Scientist: The target is a bacterial SRPBCC domain-containing protein.

Target sequence: MSTEITREIFIEASPETVYPYLTEQDKASQWFGTITEMEGRPGGRFRVGAHEDLMVTGEFVETVPNRKVVFTWGGIEGLAGGESTVEITLRATDGGTHLTLRHYDLPNEKAAENFGQGWVVHAFPLLKLVAEGGSTEERCFRRVPTPRNPSGNGQVA

Starting minibinder: SKSKDFQGFNAEDIVKLLKKIVKKNPSGKVVARLMLLLELQGDEEKYDQLKEAENGTKEERLKAIEKVLEEMKEENKDNPAGLWFVSLIIFR

Predicted starting complex, target first:
């Protein structure tokens, strides 16, 4: 049928802090970039992409405040003949939120591997950064990056 | 059936498009956002290449960005989704 991936990350912020980054355009844009349309409720649509030829579109299928979002994911040429589905759940834990992402109805294992890597390597570290109070704009080209030694441990590797 | 003809977008076409976008405006913000992503990934070599161009001329920034994008293309030839995610942040 289709393949799916599951990826997890711990975020040192409450579910109430994380959830708006999944459903509100201004907050989502801080980690998920060039969003031109987003209505984060059932039936709401979104469009995200740096260029019209790289546009992903989708529709929110289900939202449970501070707990869960489900949306479709398609529009890129390779997904034009079908859409996949992303389910993100938030569980409150000691010191923050355990976020689990499931991306399913993917057409094959190569697509699952590609998107799984994209979520974990590129998207999750930015979401963690902004949800924990950081900024994707604080590393301006005049600034030296913070060393990666584990002190304060706000980074995902 | 496993014969479903899913063709993802590909690394070559994505990077070609990203280079086209960068040529229009190789801003310091694009450099800074690439450096942020590379730092989070632990890629010190590409990070250092961009750091050398960080406060350079428009031409120096363009050359450094294009070189990094080309290297990312080769490393991600089977991972076009990753390159797509990069585009979202650097052109925000």
């Amino acid at each position: 049928m289709s393949t799916e991936i599951t990826r997890e990350i711990f975020i040192e912020a409450s579910p109430e802090t994380v959830y708006p980054y999944l459903t509100e355009q201004d907050k989502a844009s801080q980690w998920f970039g060039t969003i031109t349309e987003m209505e984060g409720r059932p039936g709401g649509r979104f469009r995200v992409g740096a260029h019209e030829d790289l546009m992903v579109t989708g529709e929110f299928v289900e939202t449970v405040p501070n707990r869960k979002v489900v949306f479709t994911w398609g529009g890129i040429e390779g997904l034009a003949g079908g859409e996949s589905t992303v389910e993100i759940t938030l569980r409150a834990t000691d010191g923050g939120t355990h976020l689990t992402l499931r991306h399913y109805d993917l057409p094959n294992e190569k697509a699952a591997e590609n998107f799984g890597q994209g979520w974990v390597v590129h998207a999750f570290p930015l979401l963690k950064l902004v949800a924990e109070g950081g900024s994707t704009e604080e590393r301006c080209f005049r600034r030296v990056p913070t060393p990666r030694n584990p002190s304060g441990n706000g980074q995902v590797a | 059936s496993k014969s479903k003809d899913f063709q993802g977008f590909n690394a070559e076409d994505i990077v070609k498009l990203l280079k086209k976008i960068v040529k229009k405006n190789p801003s310091g913000k694009v450099v800074a956002r690439l450096m942020l992503l590379l730092e989070l990934q632990g890629d010190e070599e590409k990070y250092d290449q961009l750091k050398e161009a960080e406060n350079g001329t428009k031409e120096e920034r363009l050359k450094a960005i294009e070189k990094v994008l080309e290297e990312m293309k080769e490393e991600n030839k089977d991972n076009p989704a990753g390159l797509w995610f990069v585009s979202l942040i650097i052109f925000r």

All structures and binding outcomes here are computed predictions, not measurements.

The first variant changes binder Gln7 to Ser, Gly42 to Glu and Ser87 to Trp. Only Ser87 touches the target, grazing Ala50 and Leu54. True or false: predicted binding changes very little.

Colleague: False; it deteriorates sharply. Glu42 reaches target Arg148, but Trp87 finds no steady partner and the binder shifts, perhaps because the bulky ring doesn't fit. The starting design remains the parent.

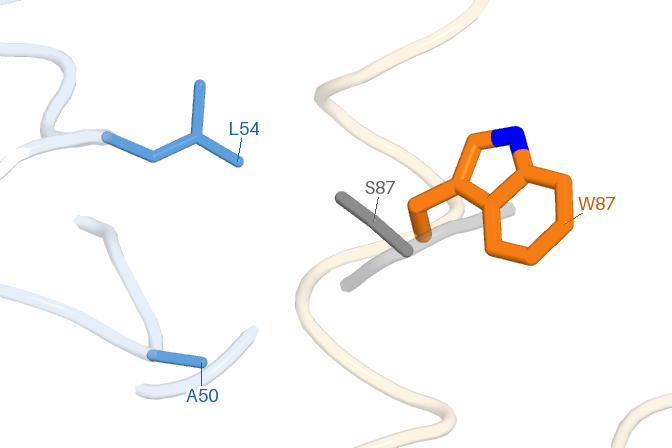
Ser87 to Trp near target Ala50 and Leu54, with the old side chain gray, the new one orange and target residues blue. Each close-up shows one of several predicted models, with close polar atoms joined by dashes; only those that persist from model to model count as bonds in the text.

Scientist: Next are Ala32 to Glu, Gln41 to Arg and Glu54 to Lys. On the target, Ala32 contacts Cys140, Gln41 packs against Val121 and hydrogen-bonds to His122, and Glu54 brushes Arg143. Do these weaken the interaction?

Colleague: Yes, in the prediction. Arg41 keeps the hydrogen bond but leaves Val121, and Lys54 brings positive charge toward the target's arginine-rich tail. Either could contribute.

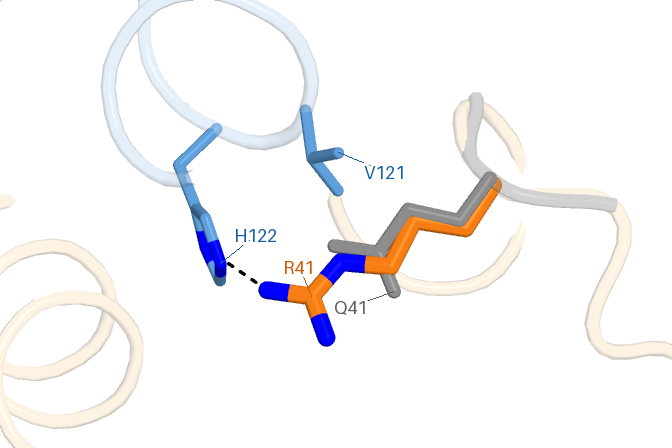
Gln41 to Arg, with target Val121 and His122.

Scientist: Take Leu36 to Glu, Glu54 to Leu and Arg92 to Tyr. Leu36 nestles against target Leu126, Leu129, Thr136 and Arg139, Glu54 grazes Arg143, and Arg92 forms a salt bridge with Glu137. Is this variant worth pursuing?

Colleague: No, it is predicted to bind worse, in a different pose. Glu36 leaves the leucines, and Tyr92 trades the salt bridge for other contacts. A charge probably suits that greasy patch poorly.

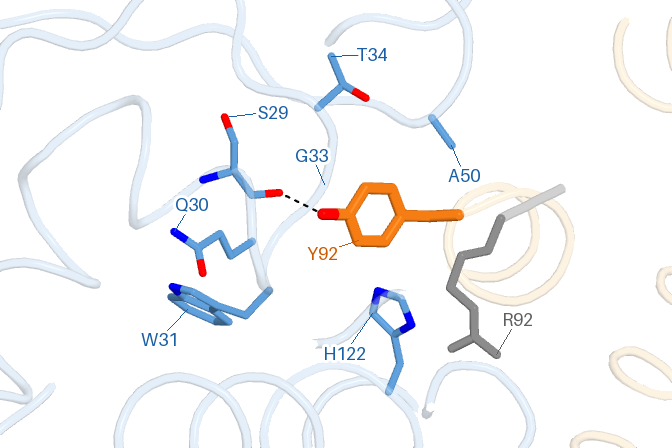
Arg92 to Tyr, with the old binder laid onto the new pose, near target Ser29, Gly33 and His122.

Scientist: What would you anticipate from Lys51 to Ala, Gly82 to Ser and Arg92 to Lys? Lys51 has no steady partner, Gly82 skims target His122, and Arg92 pairs with Glu137.

Colleague: A predicted improvement. Ser82 hydrogen-bonds to target His122, Lys92 preserves the salt bridge, and Ala51 stays free. The added hydrogen bond may help, though it isn't tested alone. This becomes the parent.

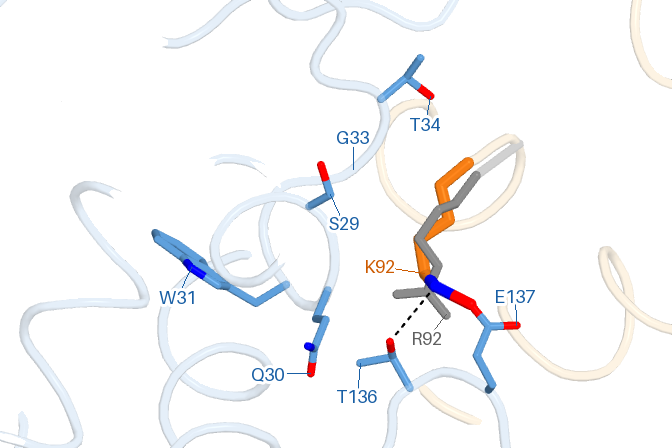
Arg92 to Lys, with target Gly33, Thr136 and Glu137.

Scientist: Suppose we add Tyr47 to Phe, Asp78 to Leu, Trp84 to Tyr and Lys92 to Asn. Tyr47 grazes target Arg139, Asp78's backbone bonds to Lys110 and Asn114, Trp84 sits among Phe32, Val48, Leu54, Val56 and Trp73, and Lys92 pairs with Glu137. Is the binder poorer?

Colleague: Yes, far poorer in the model. Phe47 gains packing on the target's tail, but the Glu137 salt bridge and position 78's hydrogen bonds go. Tyr84 also loses tryptophan's bond to the backbone of target Leu54, and probably fills that pocket less well.

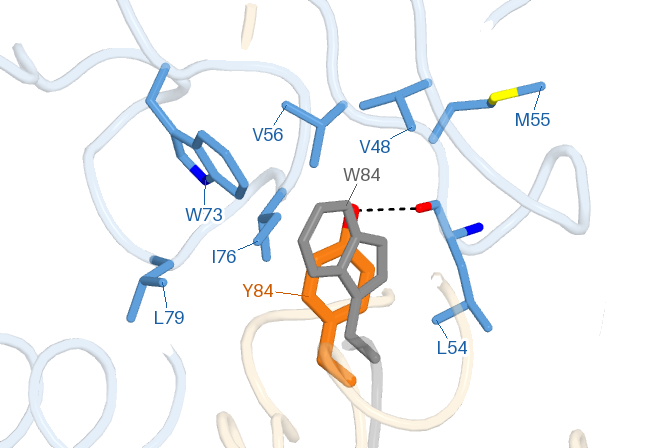
Trp84 to Tyr, with target Val48, Leu54, Val56 and Trp73.

Scientist: How would Ile21 to Tyr, Met35 to Lys and Glu45 to Arg change engagement? Ile21 rests on target His51, Met35 brushes Arg139, and Glu45 has no steady partner.

Colleague: They weaken predicted engagement. None of the new residues holds a steady contact. Losing the His51 packing may matter, as may adding positive charge.

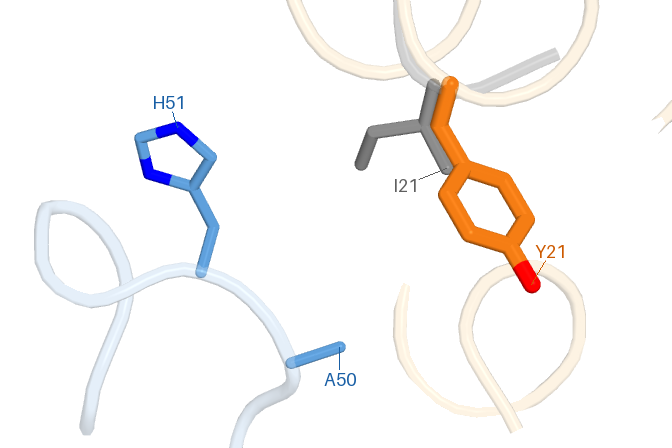
Ile21 to Tyr, with target Ala50 and His51.

Scientist: Now Tyr47 to Phe, Val86 to Ile and Leu88 to Ala. Tyr47 grazes target Arg139, Val86 contacts His122, and Leu88 lies against Phe32, Val48 and Gly49. True or false: predicted binding changes very little.

Colleague: False; it improves. Ile86 stays on target His122, and Ala88 gives up packing but makes a backbone hydrogen bond with Thr34. Phe47 packs against Phe141, Arg143 and Pro145, while binder Glu39 bonds to Arg142's backbone. That grip on the tail plausibly helps, although it didn't rescue the earlier Phe47 variant. These mutations carry forward.

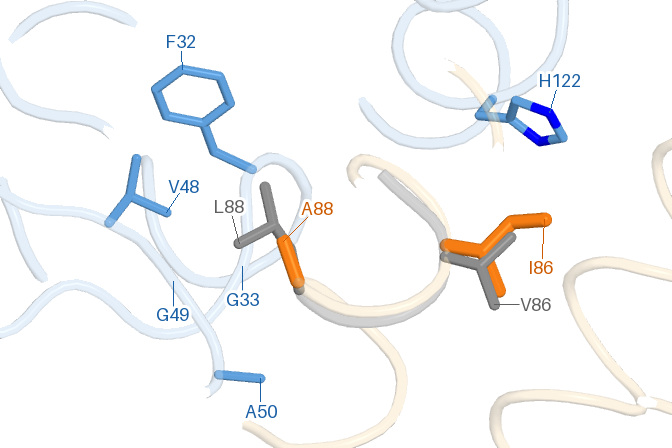
Leu88 to Ala and Val86 to Ile, with target Phe32, Val48, Gly49 and His122.

Scientist: Consider Phe9 to Tyr, Arg33 to Gln and Ser82 to Lys. Phe9 contacts target Asp53, Arg33 forms a salt bridge with Glu137, and Ser82 now only skims His122. Do these weaken the interaction?

Colleague: Yes, the predicted loss is large. Tyr9 meets target Leu54 and Lys82 packs on His122, but neutral Gln33 cannot keep the salt bridge. Binder Glu39 also lets go of the tail, and those losses may outweigh the gains.

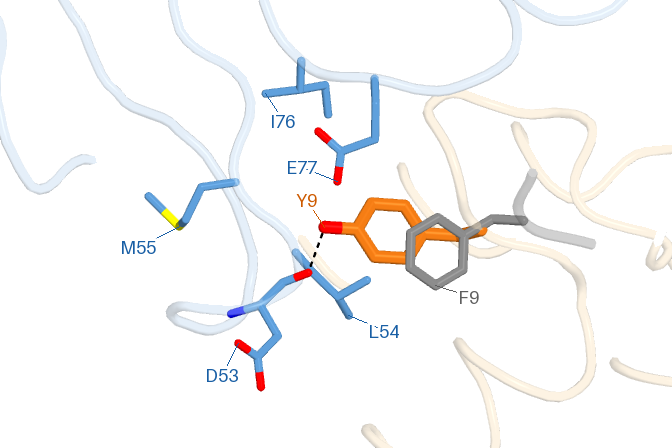
Phe9 to Tyr, with target Asp53 and Leu54.

Scientist: What about Leu36 to Met, Phe47 to Ile, Phe85 to Gly and Phe91 to Arg? Leu36 spans the target's leucine patch and Phe141, Phe47 holds the tail, Phe85 sits among Trp73, Phe115, Trp119 and His122, and Phe91 covers Ala50. Worth pursuing?

Colleague: No, it is expected to bind much worse. Met36 keeps the leucines and Arg91 moves to target Thr34, but Ile47 loses the tail. Gly85 likely leaves a cavity among the aromatic rings, and glycine also tends to destabilize helices.

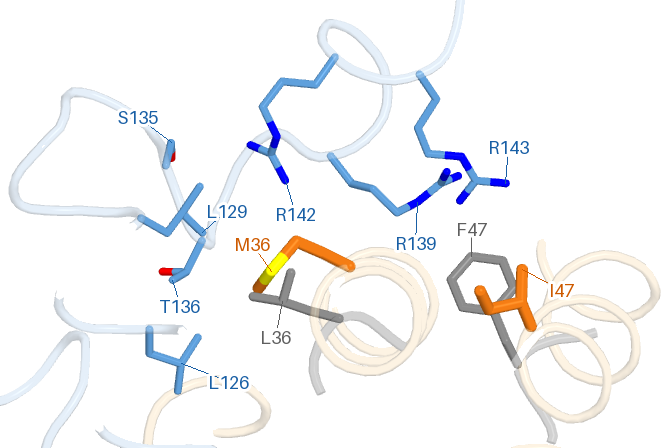
Leu36 to Met and Phe47 to Ile, with target Leu126, Leu129, Thr136 and Arg143.

Scientist: Try Leu18 to Phe, Arg33 to Lys, Phe47 to Tyr and Lys92 to Glu. Leu18 grazes target Leu54, Phe47 packs against the tail, and Arg33 and Lys92 both pair with Glu137. What do you anticipate?

Colleague: A steep predicted decline. Both salt bridges disappear, and Glu92 sits close to target Glu137, where like charges should repel. Tyr47 swaps its packing for a hydrogen bond to Arg143's backbone, and Phe18 has no steady contact.

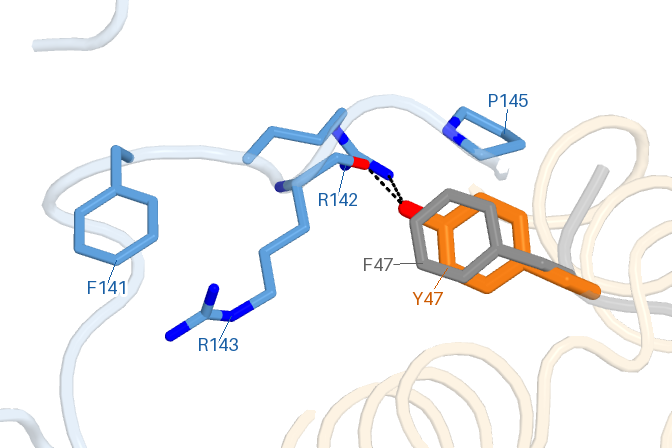
Phe47 to Tyr, with target Phe141, Arg143 and Pro145.

Scientist: Suppose we have Pro80 to Ala, Ala81 to Ser and Ala88 to Met. Pro80 brushes target Asn114, Ala81 contacts Asn114 and Phe115, and Ala88's backbone bonds to Thr34. Does the binder become poorer?

Colleague: Yes, by prediction. Ser81 bonds to the backbone of target Asn114, and Met88 packs against Phe32, Val48 and Gly49, while binder Phe85 loses Trp73. The contacts don't clearly explain the decline.

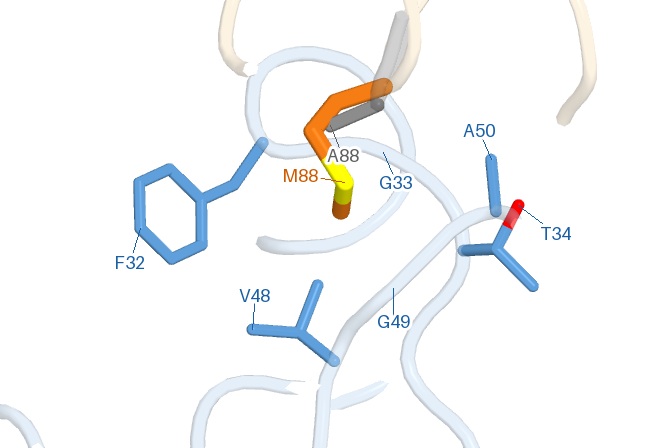
Ala88 to Met, with target Phe32, Thr34, Val48 and Gly49.

Scientist: How would Ala51 to Glu, Glu54 to Tyr, Asn76 to Tyr and Ala81 to Ile change engagement? Ala51 contacts target Pro145, Glu54 skims Phe141, Asn76 has no steady partner, and Ala81 meets Asn114 and Phe115.

Colleague: They strengthen predicted engagement. Glu51 forms a salt bridge with target Arg143, Tyr54 hydrogen-bonds to Glu138 and packs against Arg139, Tyr76 reaches His122, and Ile81 adds Leu79. Complementary charge and broader packing probably share the credit. This is the new parent.

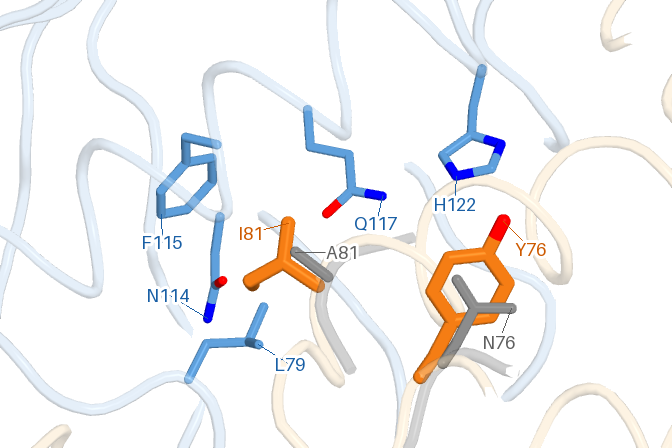
Ala81 to Ile and Asn76 to Tyr, with target Leu79, Asn114, Phe115 and His122.

Scientist: Next come Gln41 to Glu, Arg61 to Pro, Tyr76 to Phe and Ser87 to Asp. Gln41 and Tyr76 meet target His122, Arg61 has no steady partner, and Ser87 grazes Ala50 and Leu54. True or false: predicted binding changes very little.

Colleague: False; it deteriorates greatly. Glu41 and Phe76 keep their contacts and Asp87 bonds to target His51, so these contacts explain little. Proline may disturb the binder's fourth helix, or the new charges may be costly to bury.

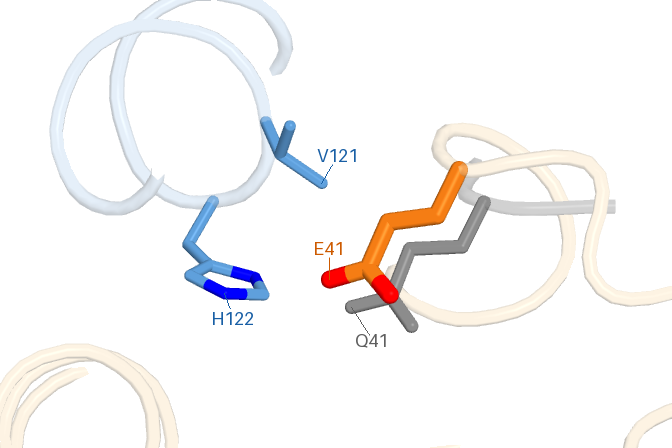
Gln41 to Glu, with target Val121 and His122.

Scientist: Do Lys4 to Ala, Leu36 to Ala and Glu39 to Lys weaken the interaction? Lys4 has no steady partner, Leu36 covers target Leu126 and Leu129, and Glu39 bonds to the backbone of Arg142 and Arg143.

Colleague: Yes, the modelled interaction weakens. Ala36 no longer reaches the leucines, and Lys39 loses those bonds, presumably because it cannot accept hydrogen bonds as a carboxylate does.

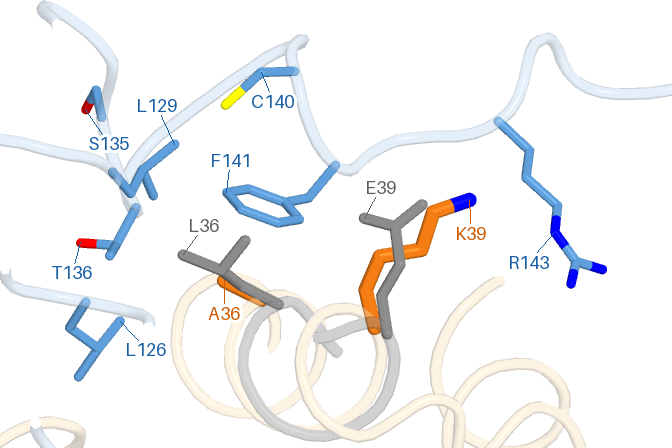
Leu36 to Ala and Glu39 to Lys, with target Leu126, Leu129, Phe141 and Arg143.

Scientist: Take Phe9 to Tyr, Ile14 to Val, Met35 to Arg and Phe91 to Asp. Phe9 contacts target Leu54, Gly78 and Leu79, Ile14 brushes Leu54, Met35 lies against Phe141 and Pro145, and Phe91 covers Ala50. Worth pursuing?

Colleague: No, predicted binding is far worse. Val14 packs on target Leu54 and Asp91 stays by Ala50, but Tyr9 and Arg35 lose their packing, and binder Glu39 loosens from the tail. These nonpolar surfaces probably disfavor polar replacements.

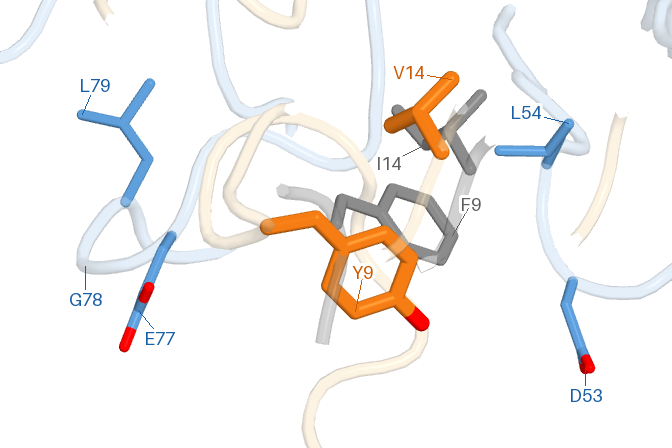
Phe9 to Tyr and Ile14 to Val, with target Leu54, Gly78 and Leu79.

Scientist: What do you anticipate from Phe47 to Tyr, Ile81 to Tyr and Ser82 to Thr? Phe47 contacts target Phe141 and Arg143, Ile81 meets Leu79, Asn114 and Phe115, and Ser82 bonds to His122.

Colleague: A large predicted decline. Tyr81 keeps the same partners, but Thr82 loses the hydrogen bond and Tyr47 only grazes the tail. The hydroxyl at 47 may again hinder packing there.

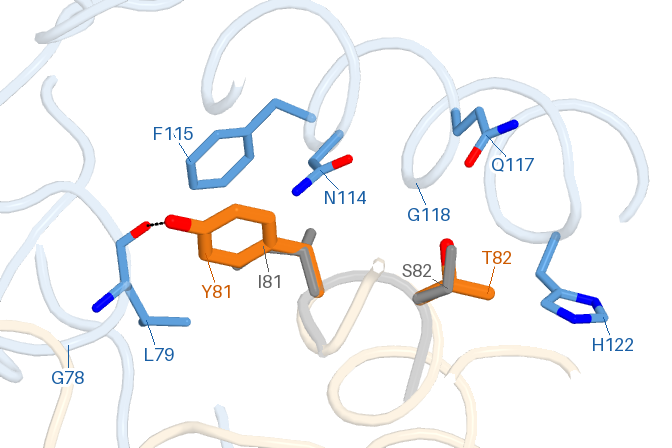
Ile81 to Tyr and Ser82 to Thr, with target Leu79, Phe115 and His122.

Scientist: Which design comes out best overall?

Colleague: The current parent, predicted to bind far better than the start, with a confidently modelled interface. It carries Phe47, Glu51, Tyr54, Tyr76, Ile81, Ser82, Ile86, Ala88 and Lys92.

Final sequence: SKSKDFQGFNAEDIVKLLKKIVKKNPSGKVVARLMLLLELQGDEEKFDQLEEAYNGTKEERLKAIEKVLEEMKEEYKDNPISLWFISAIIFK

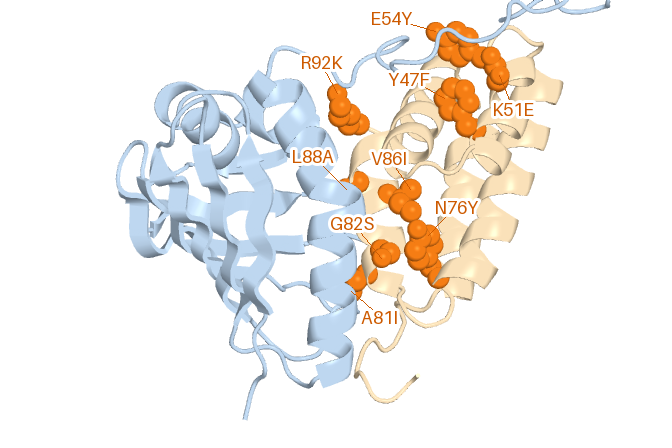
The final complex, with the target pale blue, the binder pale orange and side chains that differ from the start as orange spheres.

Scientist: So what does this target want from a binder?

Colleague: The mutations come in groups, so each preference is an inference. The predictions favor a hydrophobic core: binder Trp84 against target Val48, Leu54, Val56 and Trp73, Phe85 against Trp119 and His122, and Leu36 against Leu126 and Leu129. Nonpolar Phe9, Ile21, Ile81 and Phe91 extend it, while alanine suffices at 88.

Around target His122, they favor hydrogen bonds from binder Gln41 and Ser82, with packing from Tyr76 and Ile86. Target Glu137 suits positive partners, Arg33 and Lys92. The target's tail, from Glu138 to Pro145, suits packing from binder Met35, Phe47 and Tyr54, and acidic side chains at 39, 48 and 51.

The predictions argue against shrinking the core residues, putting charges on nonpolar patches, placing an acid beside target Glu137, adding a hydroxyl to binder Phe9 or Phe47, and introducing proline within a helix.